Tuning a nanobody against a bacterial orphan protein

The target is an orphan protein from bacteria, or possibly one domain of it. The binder is a nanobody of 112 residues, numbered sequentially along its chain and not by an antibody scheme.

Target sequence: MQIKLPLAEEKKLTVLSRIEPGCLGPEGIKHVAAFCEFAQKQLSSLDSDFVHWQLSPRHDKNQAEMQYQLSNKTLSYQQAERYLALFDQSLDTFESHLHEQLAQLIDQYLGQ

Starting nanobody: EVQLVESGGGLVQAGGSLRLSCVASGIDISNNFLAWYRQPPGNERDWVATIGPRYSRYADSVKGRFTVSRDNAKNTLYLQMNSLEPEDTATYYCWDAAYEIWGQGTLVTVSS

Co-folded model of the target and the binder:
């Protein structure tokens, strides 16, 4: 089956990535919100044919680092994996690539 | 009581290797961001490396020479330091982002 890209906005996968303040160092709590805004802007073109990125601070250890939504409904891990398979991606590969990008963006943000 | 205790510091000749350990007690570090910092004599504390659940980052001055790792079964953070230079002389501290606590430090002296 051939999927036409880019998807209509309502059909895109919303990917929420929560950022631990400590990834920015001991003063990370002061900067994490601004970092999330910076990183979300930089990621806006990544997989943009089928993904909406939402980056926000992770302030609570009970919040999941990654959350997937479609049409405002939270998907299970298996549902997110099935969605990504339509684009020839596994969940593991998708998340690994995101985390490589985040590490680079942290380096850019901190001037390192 | 929550604490981090570094060990493994000592005197080593330039070009040598050391492995630092940071043992955590009273907390579980398995999914935390953890970092190594160092304070050269008479200088400010500098970032060395950070390990998160999915990735690691390194200061440019140590890339390719130092490796950060974690052993969840031992609740221990490691820093493998190879190709040591006199400029690596410092007190090395570990830091846990989730609990915002520092260890007491371990001294590394690199002689020429």
């Amino acid at each position: 089956m051939q999927i036409k890209l880019p998807l209509a906005e309502e059909k895109k996968l919303t990917v929420l990535s929560r950022i631990e303040p400590g990834c920015l160092g001991p003063e990370g709590i002061k900067h994490v919100a601004a970092f999330c805004e910076f990183a979300q802007k930089q990621l806006s073109s990544l997989d943009s044919d089928f993904v909406h990125w939402q980056l926000s601070p992770r302030h609570d250890k009970n919040q999941a680092e990654m959350q997937y939504q479609l049409s405002n409904k939270t998907l299970s891990y298996q549902q997110a994996e099935r969605y990504l398979a339509l684009f020839d991606q596994s969940l593991d590969t998708f998340e690994s690539h995101l985390h490589e990008q985040l590490a680079q963006l942290i380096d850019q943000y901190l001037g390192q | 009581e929550v604490q981090l205790v570094e060990s493994g510091g000592g005197l080593v000749q330039a070009g040598g290797s050391l492995r630092l350990s940071c043992v955590a007690s009273g907390i579980d570090i398995s999914n935390n961001f953890l970092a190594w910092y160092r304070q050269p004599p008479g200088n400010e504390r500098d970032w060395v490396a950070t390990i998160g659940p999915r990735y690691s980052r390194y200061a440019d001055s140590v890339k390719g020479r130092f490796t950060v790792s974690r052993d969840n079964a031992k609740n221990t953070l490691y820093l493998q330091m190879n190709s040591l230079e006199p400029e690596d002389t410092a007190t090395y501290y570990c830091w846990d982002a989730a609990y915002e606590i520092w260890g007491q430090g371990t001294l590394v002296t690199v002689s020429s």

The site on the target has two main parts. One is a short stretch of helix and loop running from E20 to I29. The other is a helical face bearing H99, A103, I106 and D107, with Q112 just beyond it. The loop residues K61 and E65 complete the site.

Every structure here is generated by a model, and every effect on binding is predicted from those structures, not measured. Each trial makes one substitution in the nanobody and compares it with the incumbent, the best design so far.

Problem: What happens with Y55H, which puts a smaller, more polar ring in CDR2?

Solution: Predicted binding is weaker, so the starting design stays. The tyrosine lies against target H99, A103 and I106, while the histidine keeps H99 and shifts toward E100. Leaving the nonpolar pair probably costs more than is gained from a new hydrogen bond between binder N32 and target K61.

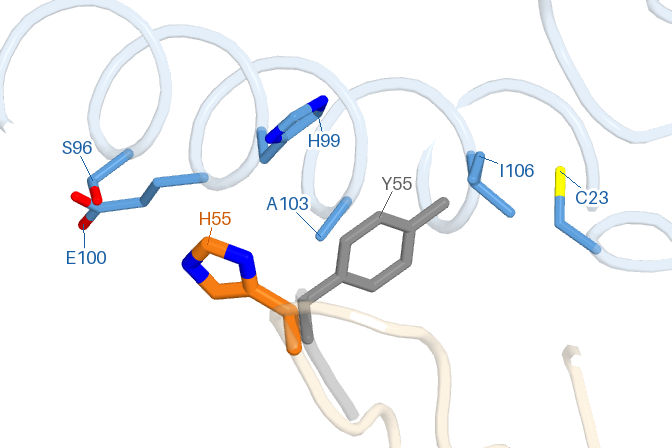
Y55H near target H99, E100, A103 and I106, with the old side chain gray, the new one orange and target residues blue, as in all the close-ups. The close-ups each come from a single predicted structure, whose polar contacts are dashed; the discussion ignores those that don't recur across predictions.

Problem: How does W95S, a small polar residue in place of a CDR3 tryptophan, fare?

Solution: It is expected to hurt badly and is dropped. The tryptophan covers target G22, G25 and P26, and with serine the model cannot place the nanobody reliably. Glycines leave the backbone exposed, so this patch likely suits a broad, flat ring.

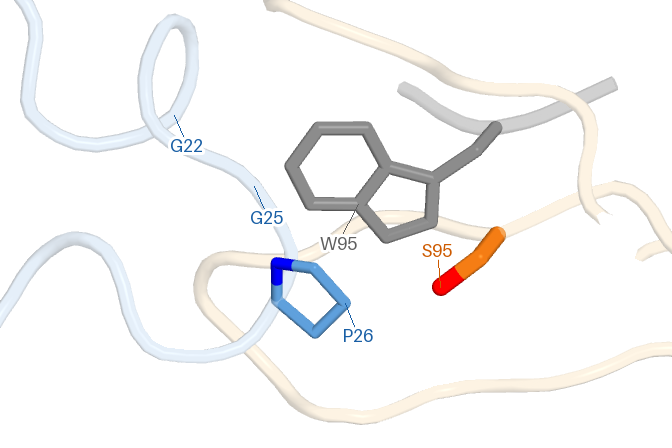
W95S beside target G22, G25 and P26.

Problem: What does R54K, an exchange of positive residues in CDR2, do?

Solution: It is predicted to be tolerated, with no gain, so arginine stays. Arginine forms salt bridges with target E65 and E95 and rests against H99. Lysine keeps E95 and H99, which suggests that the bridge to E65 is dispensable.

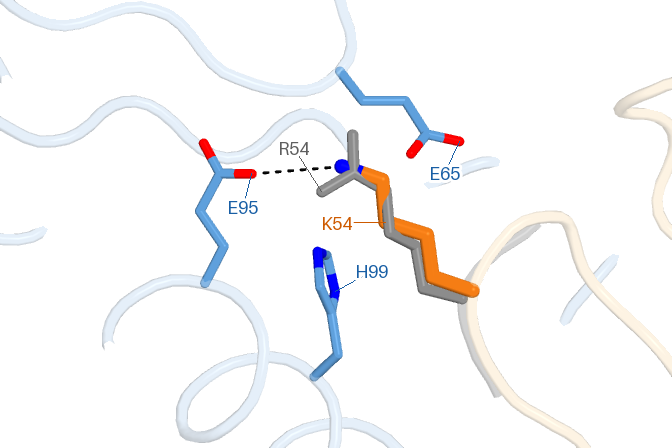
R54K with target E65, E95 and H99.

Problem: What follows from Y55F, which removes the hydroxyl from the CDR2 tyrosine?

Solution: It comes out ahead in the prediction and becomes the incumbent. Phenylalanine meets the same target residues, H99, A103 and I106, although binder R57 loses its hydrogen bond to the backbone of target C23. The contacts do not explain the gain, but the hydroxyl may be costly to bury here.

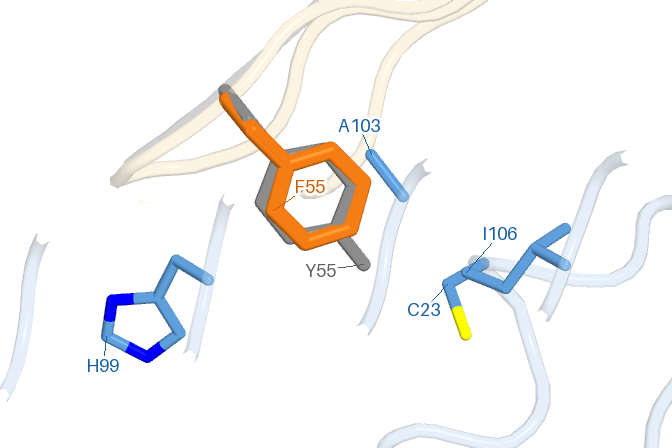
Y55F with target C23, H99, A103 and I106.

Problem: What is the effect of F33W, a larger ring in CDR1?

Solution: It is computed to be unfavorable and is not kept. Tryptophan retains phenylalanine's contacts with target E20 and C23 and adds a hydrogen bond to E65, while binder R54 gains a salt bridge to target D92. Added contacts evidently do not guarantee a better prediction; the bigger ring may fit less comfortably.

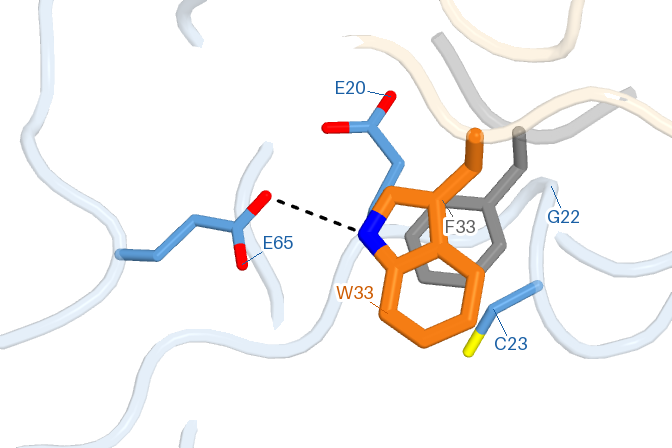
F33W among target E20, G22, C23 and E65.

Problem: Where does R57T, which shortens and neutralizes a CDR2 side chain, lead?

Solution: It falls far behind in the prediction and is discarded. Arginine lies along target A103 and I106, forms a salt bridge with D107 and hydrogen bonds to Q112. With threonine, no dependable binding arrangement emerges, presumably because it lacks both the reach and the charge.

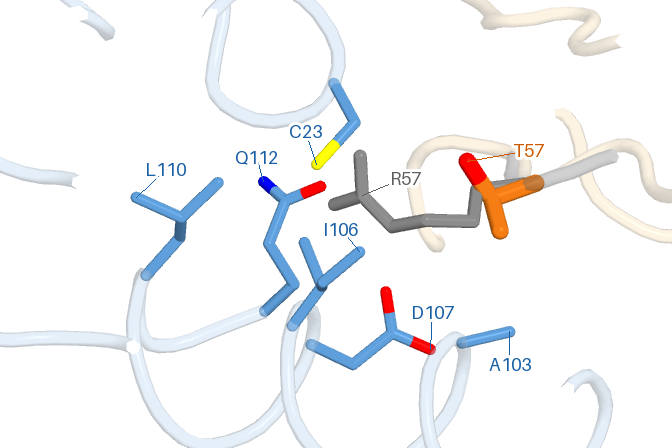
R57T, with the variant laid onto the earlier design's pose, near target A103, I106, D107 and Q112.

Problem: How does R54K behave now that its CDR2 neighbor is F55?

Solution: Predicted binding is again about level, and the incumbent stands. In this comparison arginine pairs with target E95 and touches H99, while lysine keeps only H99. Target G22 also trades contact with binder W95 for F33. Once more, a salt bridge from position 54 appears to add little.

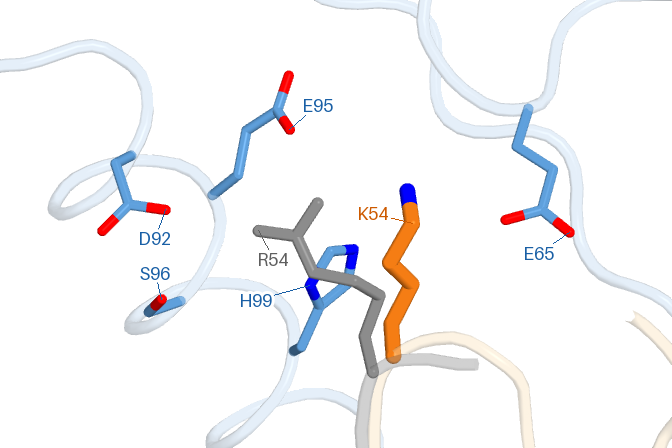
R54K near target E65, D92, E95 and H99.

Problem: What comes of A97G, which deletes a methyl group in CDR3?

Solution: Predicted binding is much stronger, making this the new incumbent. Alanine sits against target G22, which glycine only grazes. Binder F33 now reaches G22, and binder R54 loses its salt bridge to target E95. Removing the methyl may let the surfaces settle closer, or glycine may relax the loop; the contacts cannot tell these apart.

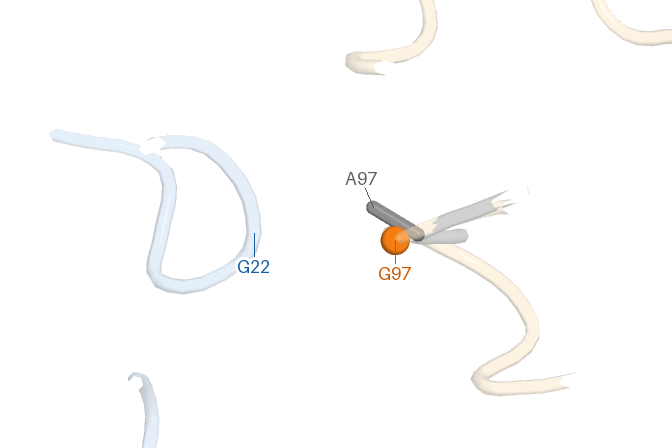
A97G next to target G22.

Problem: What does F33P do in CDR1?

Solution: It is expected to hurt, so phenylalanine stays. The aromatic ring spans target E20, G22 and C23, whereas proline misses E20. Binder P53 gains contact with target E65, and binder R54 hydrogen bonds to target S17 and the R18 backbone. These apparently do not offset the smaller surface, and proline may also constrain the loop.

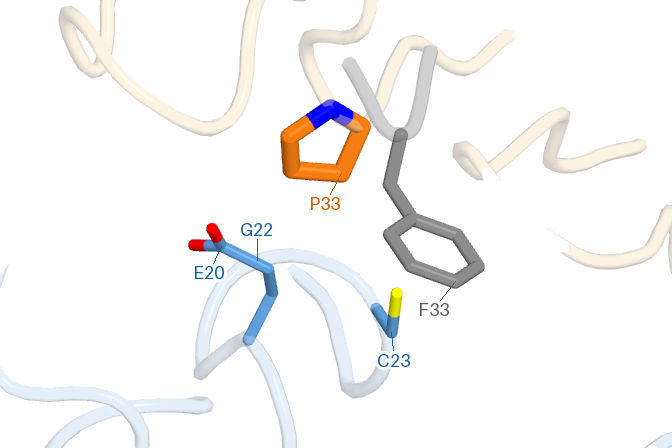
F33P with target E20, G22 and C23.

Problem: How does the design respond to F55G, which removes a CDR2 side chain entirely?

Solution: The substitution is predicted to be severely damaging and is rejected. Phenylalanine's contacts with target H99, A103 and I106 vanish, and glycine makes no lasting replacement. Binder R54 regains its bridge to target E95, but that seems a poor trade for leaving the helical face uncovered.

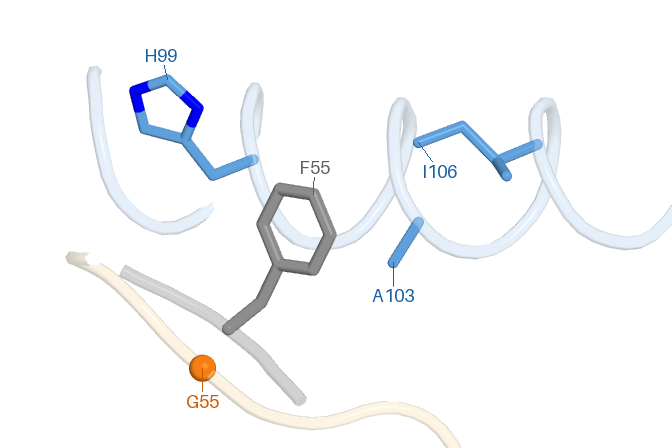
F55G opposite target H99, A103 and I106.

Problem: What about W95F, a smaller aromatic residue in CDR3?

Solution: It is predicted to be tolerated, without displacing the incumbent. Phenylalanine gives up target G22 but still covers G25 and P26, and binder E100 gains hydrogen bonds to the backbone of target E27 and G28. Set beside the serine result, this suggests that an aromatic face matters more than tryptophan itself.

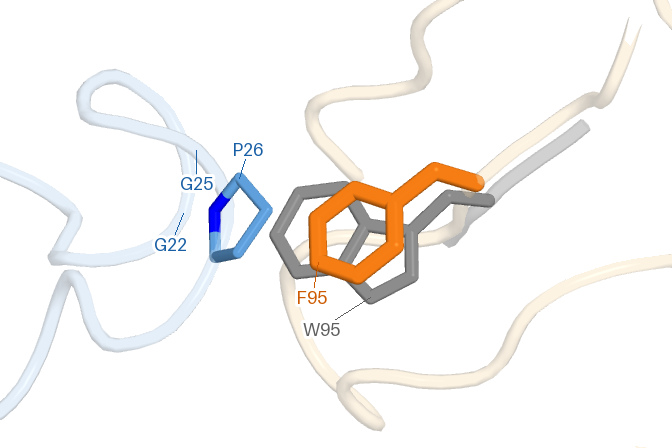
W95F alongside target G22, G25 and P26.

Problem: What results from N32K, which adds a positive charge to CDR1?

Solution: It is computed to be strongly unfavorable and is not kept. In the incumbent, asparagine hydrogen bonds to target K61. Lysine finds no stable partner, although binder R54 pairs with target E95 again. Lysine cannot accept a hydrogen bond from K61 and probably repels it as well.

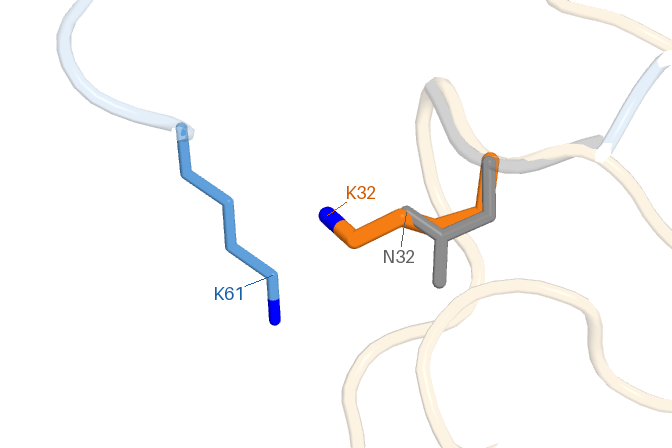
N32K near target K61.

Problem: How does R54H, a compact ring in this CDR2 position, compare?

Solution: It is predicted to be advantageous and becomes the incumbent. Arginine's salt bridge with target E65 becomes a hydrogen bond, the H99 contact remains, and binder R57 loses its hydrogen bond to target Q112. A full positive charge seems unnecessary, and the less flexible histidine may sit better against H99.

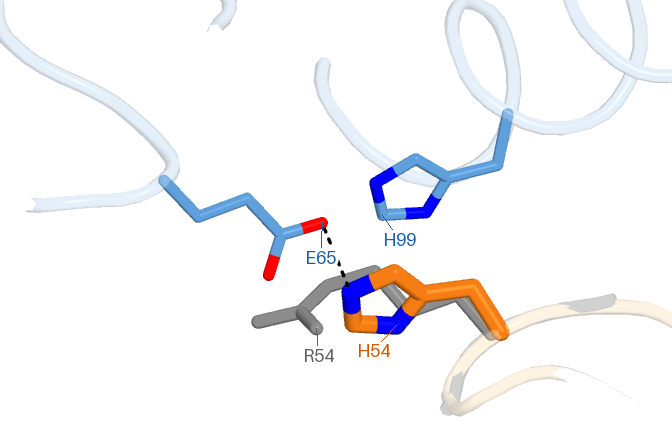
R54H with target E65 and H99.

Problem: What happens with F55Q, an amide in place of the CDR2 ring?

Solution: The prediction is essentially unchanged, and phenylalanine stays. Glutamine keeps target H99 and A103 and exchanges I106 for E100. Binder R57 recovers its hydrogen bond to target Q112, while binder N32 loses its bond to target K61. So position 55 need not be aromatic. Retaining A103, which histidine and glycine both lose, may be what counts.

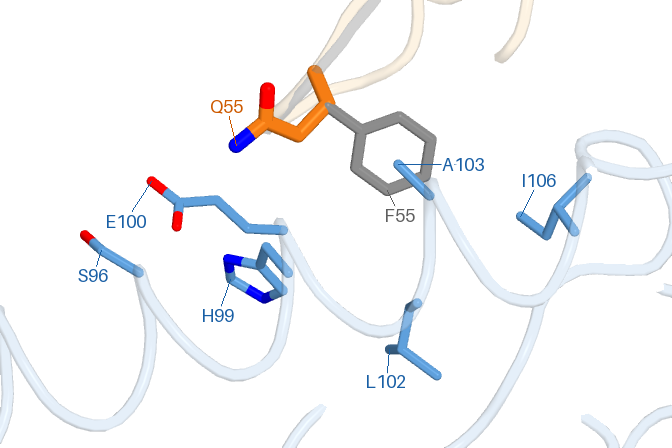
F55Q among target H99, E100, A103 and I106.

Problem: What does H54Q, another polar residue at CDR2 position 54, bring?

Solution: It comes out behind in the prediction, so histidine remains. Both residues hydrogen bond to target E65 and touch H99, so the local contacts do not explain the difference. The backbone of binder N31 does lose its hydrogen bond to target K61, which may contribute.

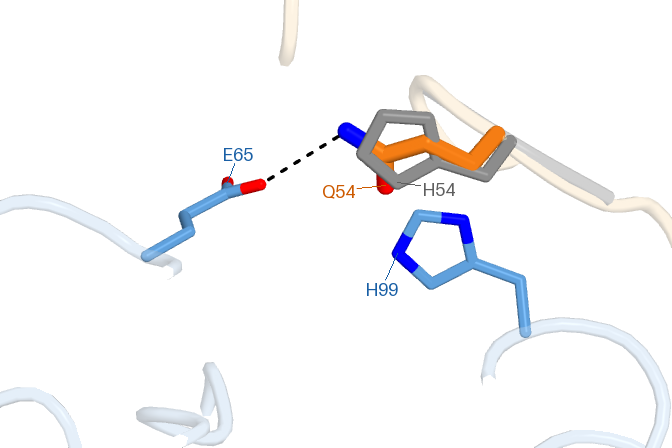
H54Q beside target E65 and H99.

Problem: What is the effect of F33G, which strips a CDR1 position to its backbone?

Solution: Predicted binding is much weaker, and the variant is dropped. Glycine only brushes target E20, G22 and C23, where phenylalanine sits firmly. CDR1 rearranges its backbone hydrogen bonds around target K61, binder H54 loses its bond to target E65, and binder F55 leaves target H99. The ring at 33 therefore seems to help position the wider interface.

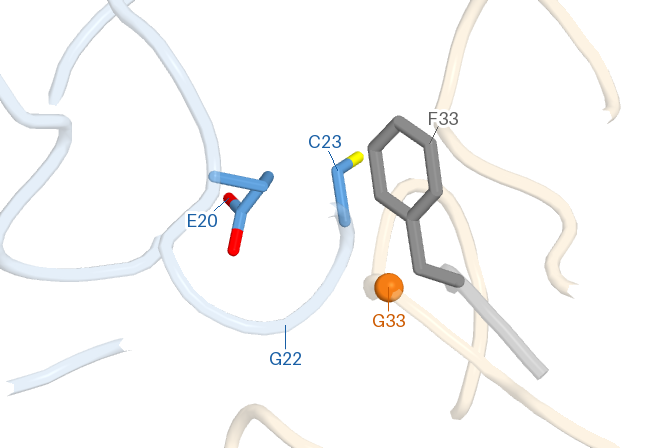
F33G facing target E20, G22 and C23.

Problem: How does W95T, a short, branched residue in CDR3, fare?

Solution: It is expected to hurt a great deal and is not kept. Threonine holds none of tryptophan's contacts with target G22, G25 and P26, and the framework residues Y37 and W102 also lose target P26. Binder F55 and R57 pick up target C23, and binder K63 pairs with target D107, suggesting that the nanobody shifts without its aromatic anchor.

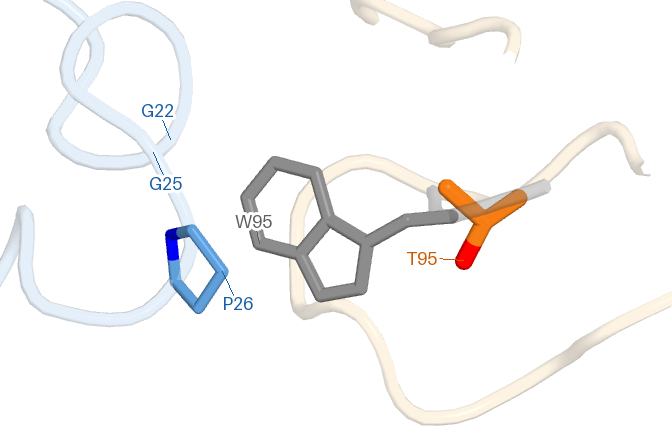
W95T near target G22, G25 and P26.

The best design overall carries Y55F, A97G and R54H. It comes out far ahead of the start in the prediction, and its interface is modelled with confidence.

Final nanobody: EVQLVESGGGLVQAGGSLRLSCVASGIDISNNFLAWYRQPPGNERDWVATIGPHFSRYADSVKGRFTVSRDNAKNTLYLQMNSLEPEDTATYYCWDGAYEIWGQGTLVTVSS

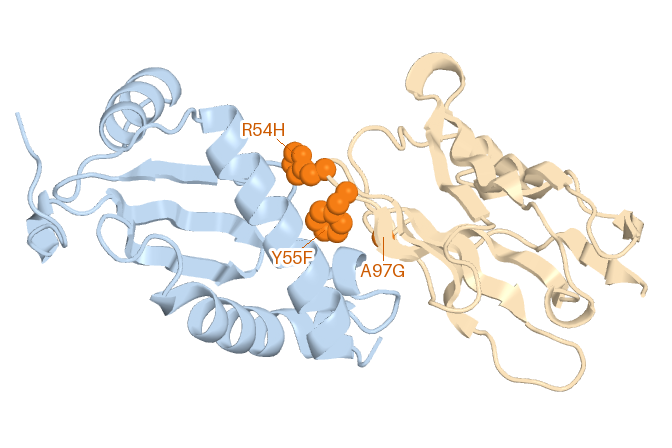
The whole final complex, with the target pale blue, the binder pale orange and the side chains that differ from the start as orange spheres.

So what does this target want? Over its glycine-rich stretch, the predictions favor aromatic cover. Binder position 95 takes tryptophan or phenylalanine against target G25 and P26, with Y37 and W102 also meeting P26, and small polar residues there are best avoided. Position 33 does best with phenylalanine across target E20, G22 and C23, ahead of tryptophan, proline and glycine. Nearby, position 97 favors glycine over alanine.

On the helical face, the predictions favor phenylalanine or glutamine at binder position 55, reaching target H99 and A103, and disfavor histidine and especially glycine. The long, positive R57 is worth keeping opposite target D107. At position 54, histidine is the preferred partner for target E65 and H99, while at position 32 the neutral asparagine suits target K61 far better than lysine does. Extra hydrogen bonds and salt bridges elsewhere are not predicted to make up for losing the side chains at 33, 55 or 95.